Client: The target is a response regulator from an unclassified Bradyrhizobium, possibly just one domain of it: MGQGTPIAPTNPLAGKRILIVEDEYFLADDLADEFRRLGADVIGPVSEVVEAQKALQLGRPIDAALLDINLRSEMIFPFARALRERDIFFIFTTGYDKTSIRPEFADVPLWEKPLDIRAFTKGVAELLKGR
The starting binder is this nanobody: QVQLAESGGGLVQPGGSLRLSCSASGGTSGLYYMGWYRQAPGKQRELVASINLVGSGATNYADSVKGRFTISRDNVEKRVYLEMNNLKPEDTAVYYCNAKTIRSQYWGQGTQVTVSS

Co-folded model of the target and the binder:
Amino acid sequence: MGQGTPIAPTNPLAGKRILIVEDEYFLADDLADEFRRLGADVIGPVSEVVEAQKALQLGRPIDAALLDINLRSEMIFPFARALRERDIFFIFTTGYDKTSIRPEFADVPLWEKPLDIRAFTKGVAELLKGR
Amino acid sequence: QVQLAESGGGLVQPGGSLRLSCSASGGTSGLYYMGWYRQAPGKQRELVASINLVGSGATNYADSVKGRFTISRDNVEKRVYLEMNNLKPEDTAVYYCNAKTIRSQYWGQGTQVTVSS
């Protein structure tokens, strides 16, 4: 069978560690479940920046972070800067009622809610190809 | 590698319009951002407009061009456009296309826009 595809296709996020910072519990759980289905090791999800900071301080590799800019705390932007200083890739999600996006982050990948979970996680996986 | 080709620059009178085009070719998988920057003689390169290639295609504009310039993308091809209306002499610059992946960014060779009476 020349086209006997491996029955377990490559998990596109195998070996990747994804930090999820999101305070909507059901969304956070759905994101974590789908990322894990694609092979990722999910850090969190966490609902507060202080928890995300603790994960960063542990020094474990983070391949990408998903940051909800509508989090109740303005500390998401200083946290994003800390990620940038460590050369950690991150993306933002935002609601329709956008918090202003600072010019310094204009080139960060941005998805608007509501998210299509499968399309979103597939999009993130595509961005992480080659990391 | 990604290669960017700009077109559409030229000489135009104040109040006129131009449309810039930038096409991306090569290994364009993973591009998430395309944008236009400009550089006038003796000035630093500055962002003019950008568009996300992911999500809903969120756009950003420099304050100096809001309401006059519009960035858009071709959903079928890796191409972006900058529609420039009501052009002013201060818009005179070399306009550069920029595209980004996680690892790298890429620049075109630039196209001259000159607004003069």
């Amino acid at each position: 069978m020349g086209q006997g595809t491996p029955i377990a296709p490559t998990n596109p996020l195998a070996g990747k560690r994804i930090l999820i910072v999101e305070d909507e519990y059901f969304l956070a759980d759905d994101l974590a479940d789908e990322f894990r289905r694609l092979g990722a090791d999910v850090i969190g999800p966490v609902s507060e920046v202080v928890e995300a900071q603790k994960a960063l301080q542990l020094g474990r590799p983070i391949d990408a972070a998903l940051l909800d800019i509508n989090l109740r705390s303005e500390m998401i932007f200083p946290f994003a800067r800390a990620l940038r200083e460590r050369d950690i890739f991150f993306i933002f999600t935002t609601g329709y009622d956008k918090t202003s996006i600072r010019p310094e982050f204009a080139d960060v990948p941005l998805w608007e809610k509501p998210l299509d979970i499968r399309a979103f996680t597939k999009g993130v996986a595509e961005l992480l190809k080659g990391r | 590698q990604v290669q960017l080709a700009e077109s559409g620059g030229g000489l135009v009178q104040p109040g006129g319009s131009l449309r810039l085009s930038c096409s991306a070719s090569g290994g364009t998988s993973g591009l998430y951002y395309m944008g236009w920057y400009r550089q006038a003689p003796g000035k630093q390169r500055e962002l003019v407009a950008s568009i996300n290639l992911v999500g809903s295609g969120a756009t950003n504009y420099a304050d100096s061009v809001k309401g006059r310039f519009t960035i858009s993308r071709d959903n079928v091809e890796k191409r972006v456009y900058l529609e420039m209306n009501n052009l002013k002499p201060e818009d005179t610059a070399v306009y550069y296309c920029n595209a980004k992946t996680i690892r790298s960014q890429y620049w075109g060779q630039g196209t001259q826009v000159t607004v003069s009476s």

Consultant: Every structure and binding effect discussed here is computed rather than measured.

Client: With each chain numbered sequentially, the first trial is K100Y in the binder's CDR3. K100 lies against the target's D107 and forms a salt bridge with it.

Consultant: This is predicted to impair binding, and the model finds no reliable placement for the binder. Tyrosine has no positive charge to offer the aspartate, so the salt bridge probably helps anchor the complex. K100 stays.

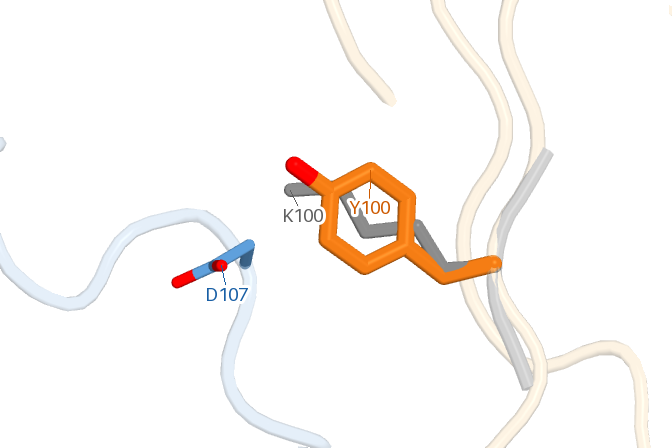
K100Y beside the target's D107, with the old side chain gray, the new one orange and target residues blue. The close-ups each come from a single predicted structure, whose polar contacts are dashed; the text follows the consensus of the predictions, so the two can differ.

Client: What about Y32W with Y33R in CDR1? Y32 hydrogen-bonds to the target's D107 backbone and touches its P109 and L127, while Y33 rests on D107.

Consultant: The pair is inferior by the score, again without a dependable pose. Tryptophan may be too bulky, or arginine a poor substitute for a ring, but their effects cannot be separated here. Both tyrosines remain.

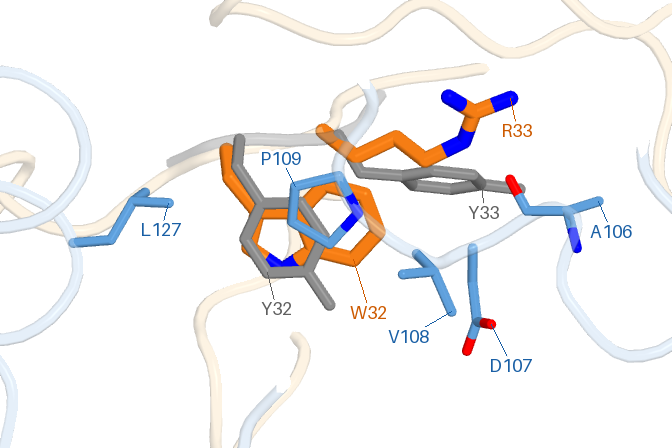
Y32W and Y33R near the target's D107, P109 and L127.

Client: And Y32N alone, replacing that same ring on the target's P109 and L127?

Consultant: It is predicted to diminish binding greatly, leaving the binder's position uncertain. Asparagine can form hydrogen bonds, but it is short and polar, and likely cannot cover that hydrophobic patch.

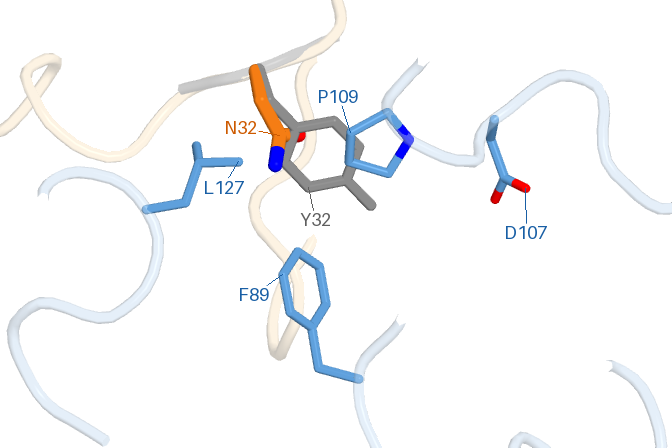
Y32N with the target's F89, D107, P109 and L127.

Client: Next is N52Q in CDR2, where N52 hydrogen-bonds to the backbone of the target's L110.

Consultant: That is predicted to improve binding, so Q52 is carried forward. It bonds to the target's backbone at A106, V108 and L110 and touches P109. The extra methylene apparently brings the amide within reach of more exposed backbone. Elsewhere, the binder's S56 gains bonds to L110, and Y32 trades its D107 bond for contact with the target's F89.

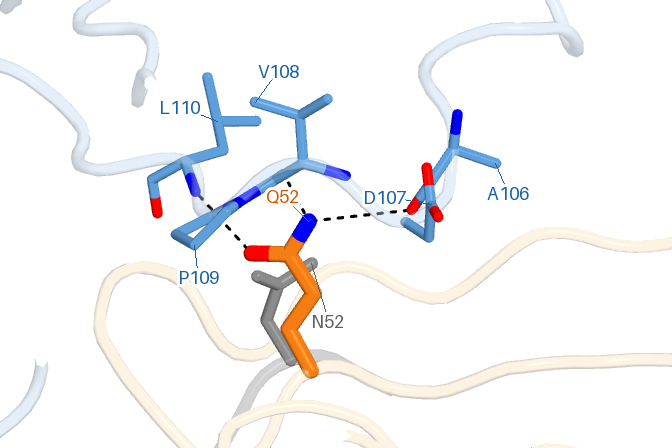
N52Q along the target's A106 to L110.

Client: Now Y33I with I102W. Y33 rests on the target's D107, and I102 in CDR3 sits among its F89, L127, L128 and R131.

Consultant: Together they are predicted to boost binding, and both enter the best design so far. I33 still touches D107, while W102 contacts only F89. The binder's S29 gains a hydrogen bond to the target's E126, and Y32 regains its D107 bond, though some other contacts go. Aromatic packing on F89 may help, but neither replacement can be credited alone.

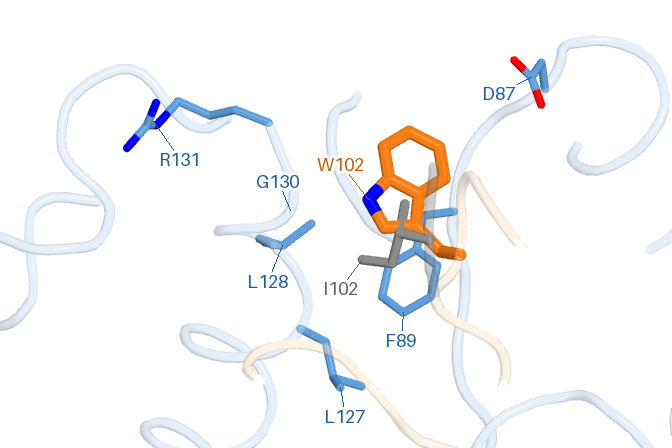
I102W near the target's F89, L127, L128 and R131.

Client: How about G30P with Y32N in CDR1? G30 only grazes the target's E126 and L127; Y32 bonds to D107 and lies against it, P109 and L127.

Consultant: This variant is far inferior by the score, and no trustworthy pose emerges. Proline could constrain the loop, but Y32N alone did similar harm earlier, so losing the ring may be explanation enough.

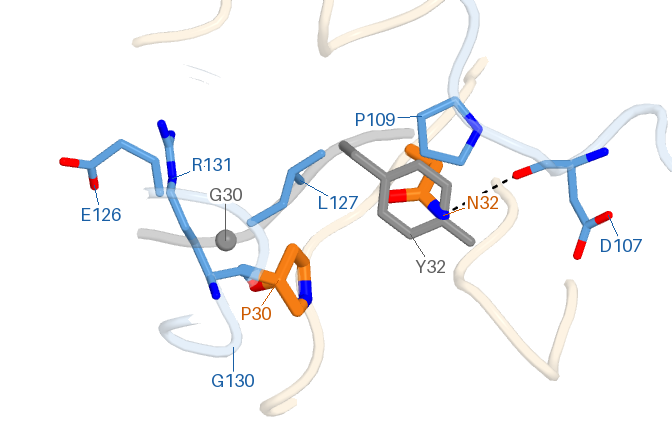
G30P and Y32N near the target's D107, P109, E126 and L127.

Client: The next trial combines I33Y and W102Y. I33 touches the target's D107, and W102 its F89.

Consultant: The combination is superior by the score, and both are kept. Y33 lies on the target's A106 and D107. Y102 contacts its D63, F89 and L128 and hydrogen-bonds to the D63 backbone. With Y33 restored, only position 102 differs from the design that introduced Q52, so tyrosine outperforms the original isoleucine there. Its ring probably suits the hydrophobic residues while its hydroxyl reaches a polar partner.

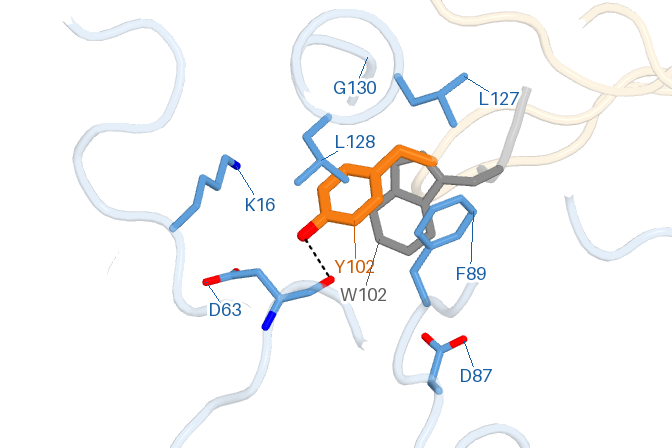
W102Y among the target's D63, F89 and L128.

Client: What does Y102K do, given Y102's contacts with the target's D63, F89 and L128?

Consultant: It is predicted to impair binding, so Y102 stays. Lysine's aliphatic stem still meets F89 and L128, but the D63 bond disappears, as does the bond from the binder's S104 to the target's R131 backbone. A flexible chain seems a poor stand-in for the ring and hydroxyl.

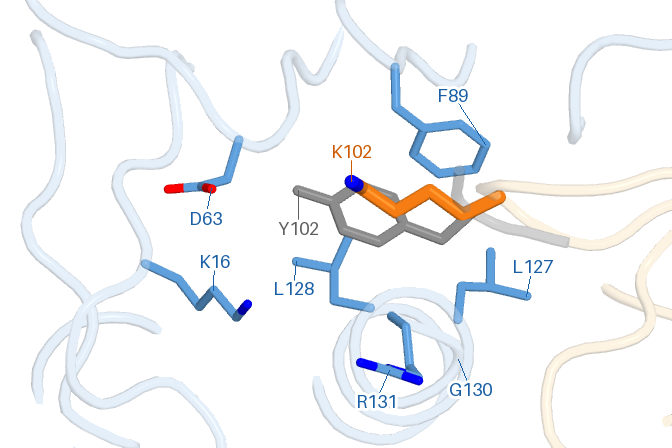
Y102K beside the target's D63, F89 and L128.

Client: Then S29V in CDR1, where S29 now only brushes the target's G130?

Consultant: Binding is predicted to improve, and V29 joins the best design so far. Valine settles against the target's K129, plausibly using the nonpolar part of that lysine. The gain comes even though the binder's Q52 loses its P109 contact and L110 bond.

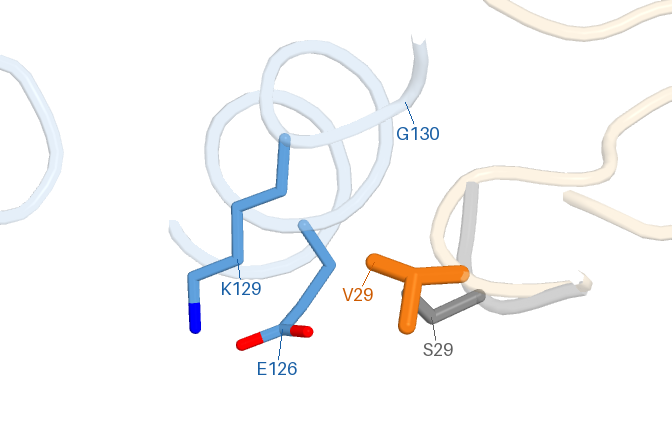
S29V near the target's E126, K129 and G130.

Client: Consider S56Y with Y102L. S56 in CDR2 bonds to the target's L110 backbone and touches L110 and E112. Y102 bonds to D63 and lies on F89, L128 and G130.

Consultant: These are predicted to diminish binding. Y56 still touches L110 and E112 but loses the hydrogen bonds, including the one between backbones. L102 meets F89, P109 and L127, with no D63 bond. Both positions give up hydrogen bonds, and either loss could be responsible.

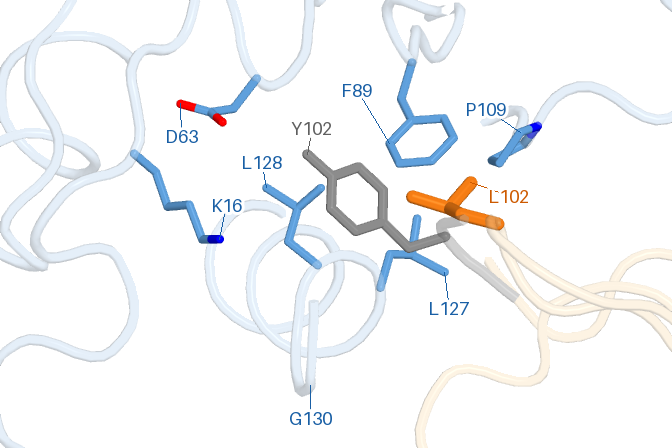
Y102L with the target's D63, F89, P109 and L127.

Client: And V29Q with Y102N? V29 leans on the target's K129, and Y102 spans D63, F89, L128 and G130.

Consultant: The prediction is that binding is greatly impaired. Q29 leaves K129 and scarcely reaches the target's E126. N102 touches F89 and R131 and bonds to the L127 backbone instead of D63. Polar amides probably sacrifice useful packing, though the share of each is unclear.

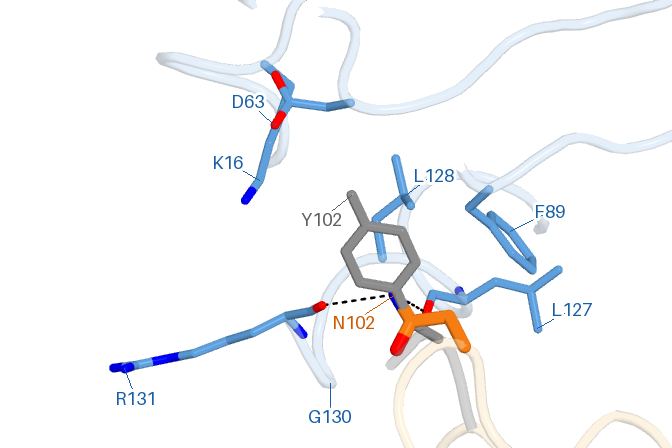
Y102N near the target's D63, F89, L127 and R131.

Client: What of T101N with Y102R in CDR3? T101 has only glancing contact with the target's G130 and R131, and Y102 holds its place between D63 and F89.

Consultant: That design is inferior by the score. N101 makes no lasting contact. R102 lies on F89 and L128 and bonds to the target's backbone at L127, L128, G130 and R131, but loses D63 and brings its positive charge near the target's K16. The binder's S56 also lets go of L110. Repulsion and these losses may outweigh the new bonds.

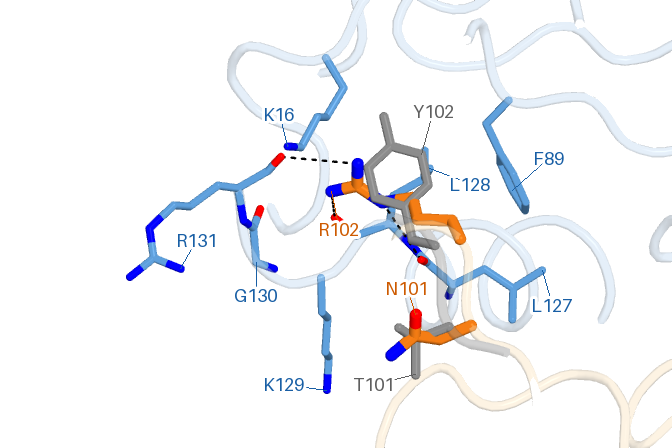
T101N and Y102R near the target's K16, F89, L128 and R131.

Client: Suppose Y102S is made alone, keeping a hydroxyl but removing the ring that touches the target's F89 and L128.

Consultant: It is predicted to diminish binding. S102 touches F89 and R131 and bonds to L127 and R131, but the D63 bond and L128 contact go, along with the binder's S104 bond to R131. The hydroxyl seems to need the ring's reach and packing surface.

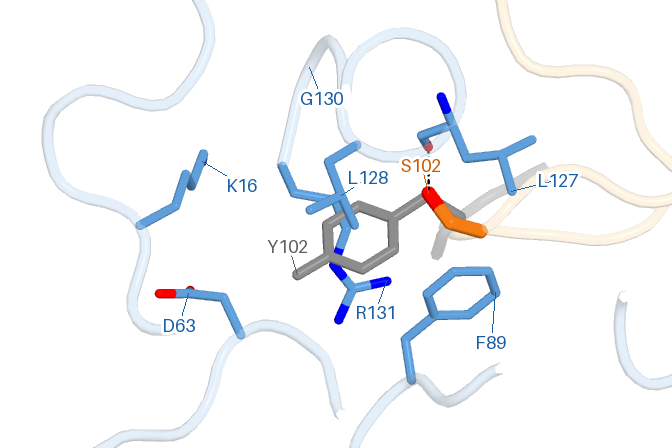
Y102S with the target's D63, F89, L127 and R131.

Client: Next, V29S with Y102R, at the residue touching the target's K129 and the one bonded to its D63.

Consultant: The pair is predicted to impair binding. S29 merely skims the target's E126. R102 contacts F89 and L128 and bonds to the backbone from L127 to K129, but again approaches K16, while the binder's R103 nears the target's R131. Like charges may contribute, although undoing the valine's earlier gain could also explain it.

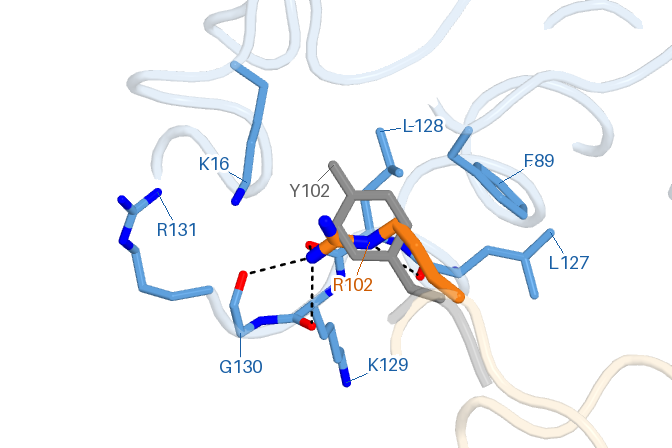
Y102R near the target's K16, F89, L128 and K129.

Client: How do S56K and S104G fare? S56 bonds to the target's L110 backbone and touches E112; S104 in CDR3 bonds to its R131 backbone.

Consultant: They come out inferior by the score. K56 touches E112 and bonds to it through its own backbone, but forms no salt bridge and leaves L110. G104 has no stable contact, and the binder's Y102 loses its D63 bond. Those lost bonds are a likely cause, so both serines stay.

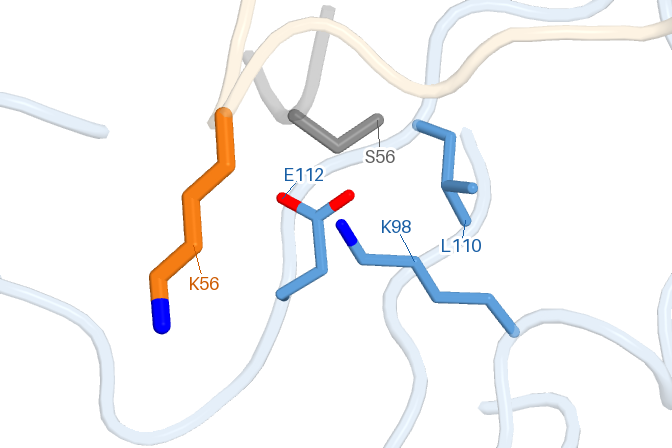
S56K beside the target's K98, L110 and E112.

Client: What about Y33R by itself? Y33 rests on the target's acidic D107.

Consultant: It is predicted to diminish binding sharply. The binder adopts a different pose, with R33 forming a salt bridge to the target's D30 instead. Isoleucine and tyrosine both sat on D107, so this position seems to suit uncharged packing, perhaps because the binder's K100 already supplies the charge partner.

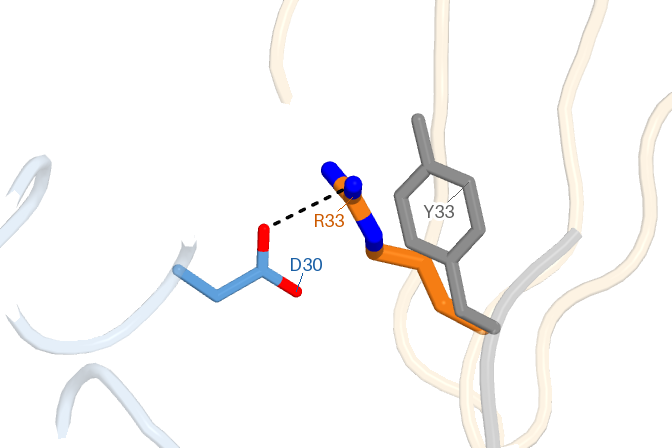
Y33R with the target's D30.

Client: Then V54T with Y102V. V54 in CDR2 lies against the target's W111, and Y102 covers F89, L128 and G130 while bonding to D63.

Consultant: This is far inferior by the score. T54 keeps W111 and adds a bond to the target's L110 backbone, but the binder's S56 loses its bonds there, and V29 leaves K129. V102 touches F89 and L127 without reaching D63. Threonine may disturb the CDR2 arrangement and valine may be too short; the trial cannot tell these apart.

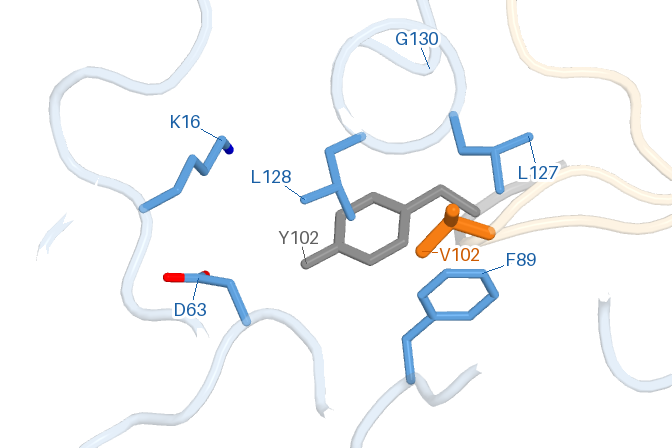
Y102V near the target's D63, F89, L127 and L128.

Client: And Y33A with Q52I? Y33 touches the target's D107, and Q52 bonds to its backbone at A106 and V108.

Consultant: They are predicted to impair binding severely, with no convincing placement of the binder. Alanine removes most of the packing surface, and isoleucine's side chain cannot form hydrogen bonds, so either could loosen the hold on this target loop.

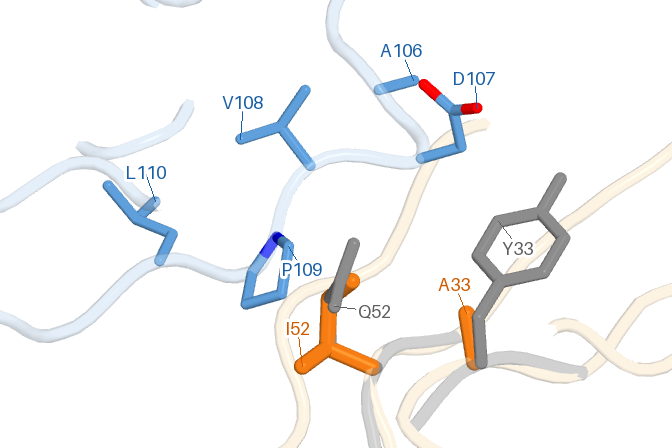
Y33A and Q52I along the target's A106 to L110.

Client: Which design is best overall?

Consultant: The one carrying S29V, N52Q and I102Y. It is far superior to the start by the score, and its interface is predicted with confidence: QVQLAESGGGLVQPGGSLRLSCSASGGTVGLYYMGWYRQAPGKQRELVASIQLVGSGATNYADSVKGRFTISRDNVEKRVYLEMNNLKPEDTAVYYCNAKTYRSQYWGQGTQVTVSS

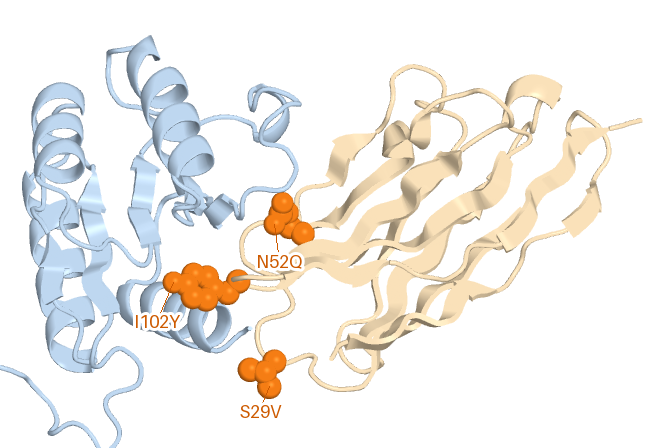
The final complex, with the target pale blue, the binder pale orange and the side chains that differ from the start as orange spheres.

Client: So what does this target want from a binder?

Consultant: The predictions favor a close fit along the target's A106 to E112. The binder's K100 supplies a positive charge for D107, with uncharged Y33 packed alongside, and Q52 offers an amide long enough to reach the backbone. Small S56 bonds to L110 and V54 covers W111, though neither was replaced alone.

Around the target's F89 and C-terminal end, they favor aromatic and nonpolar surfaces: the binder's Y32 on F89, P109 and L127, V29 against K129, and Y102 on F89 and L128 with its hydroxyl reaching the D63 backbone. The binder's S104 adds a bond to R131.

They disfavor losing the charge at binder position 100, shrinking 32 to a polar residue, arginine at 33, and small or positively charged side chains at 102. Extra hydrogen bonds alone do not ensure better predicted binding when they displace existing packing and bonds.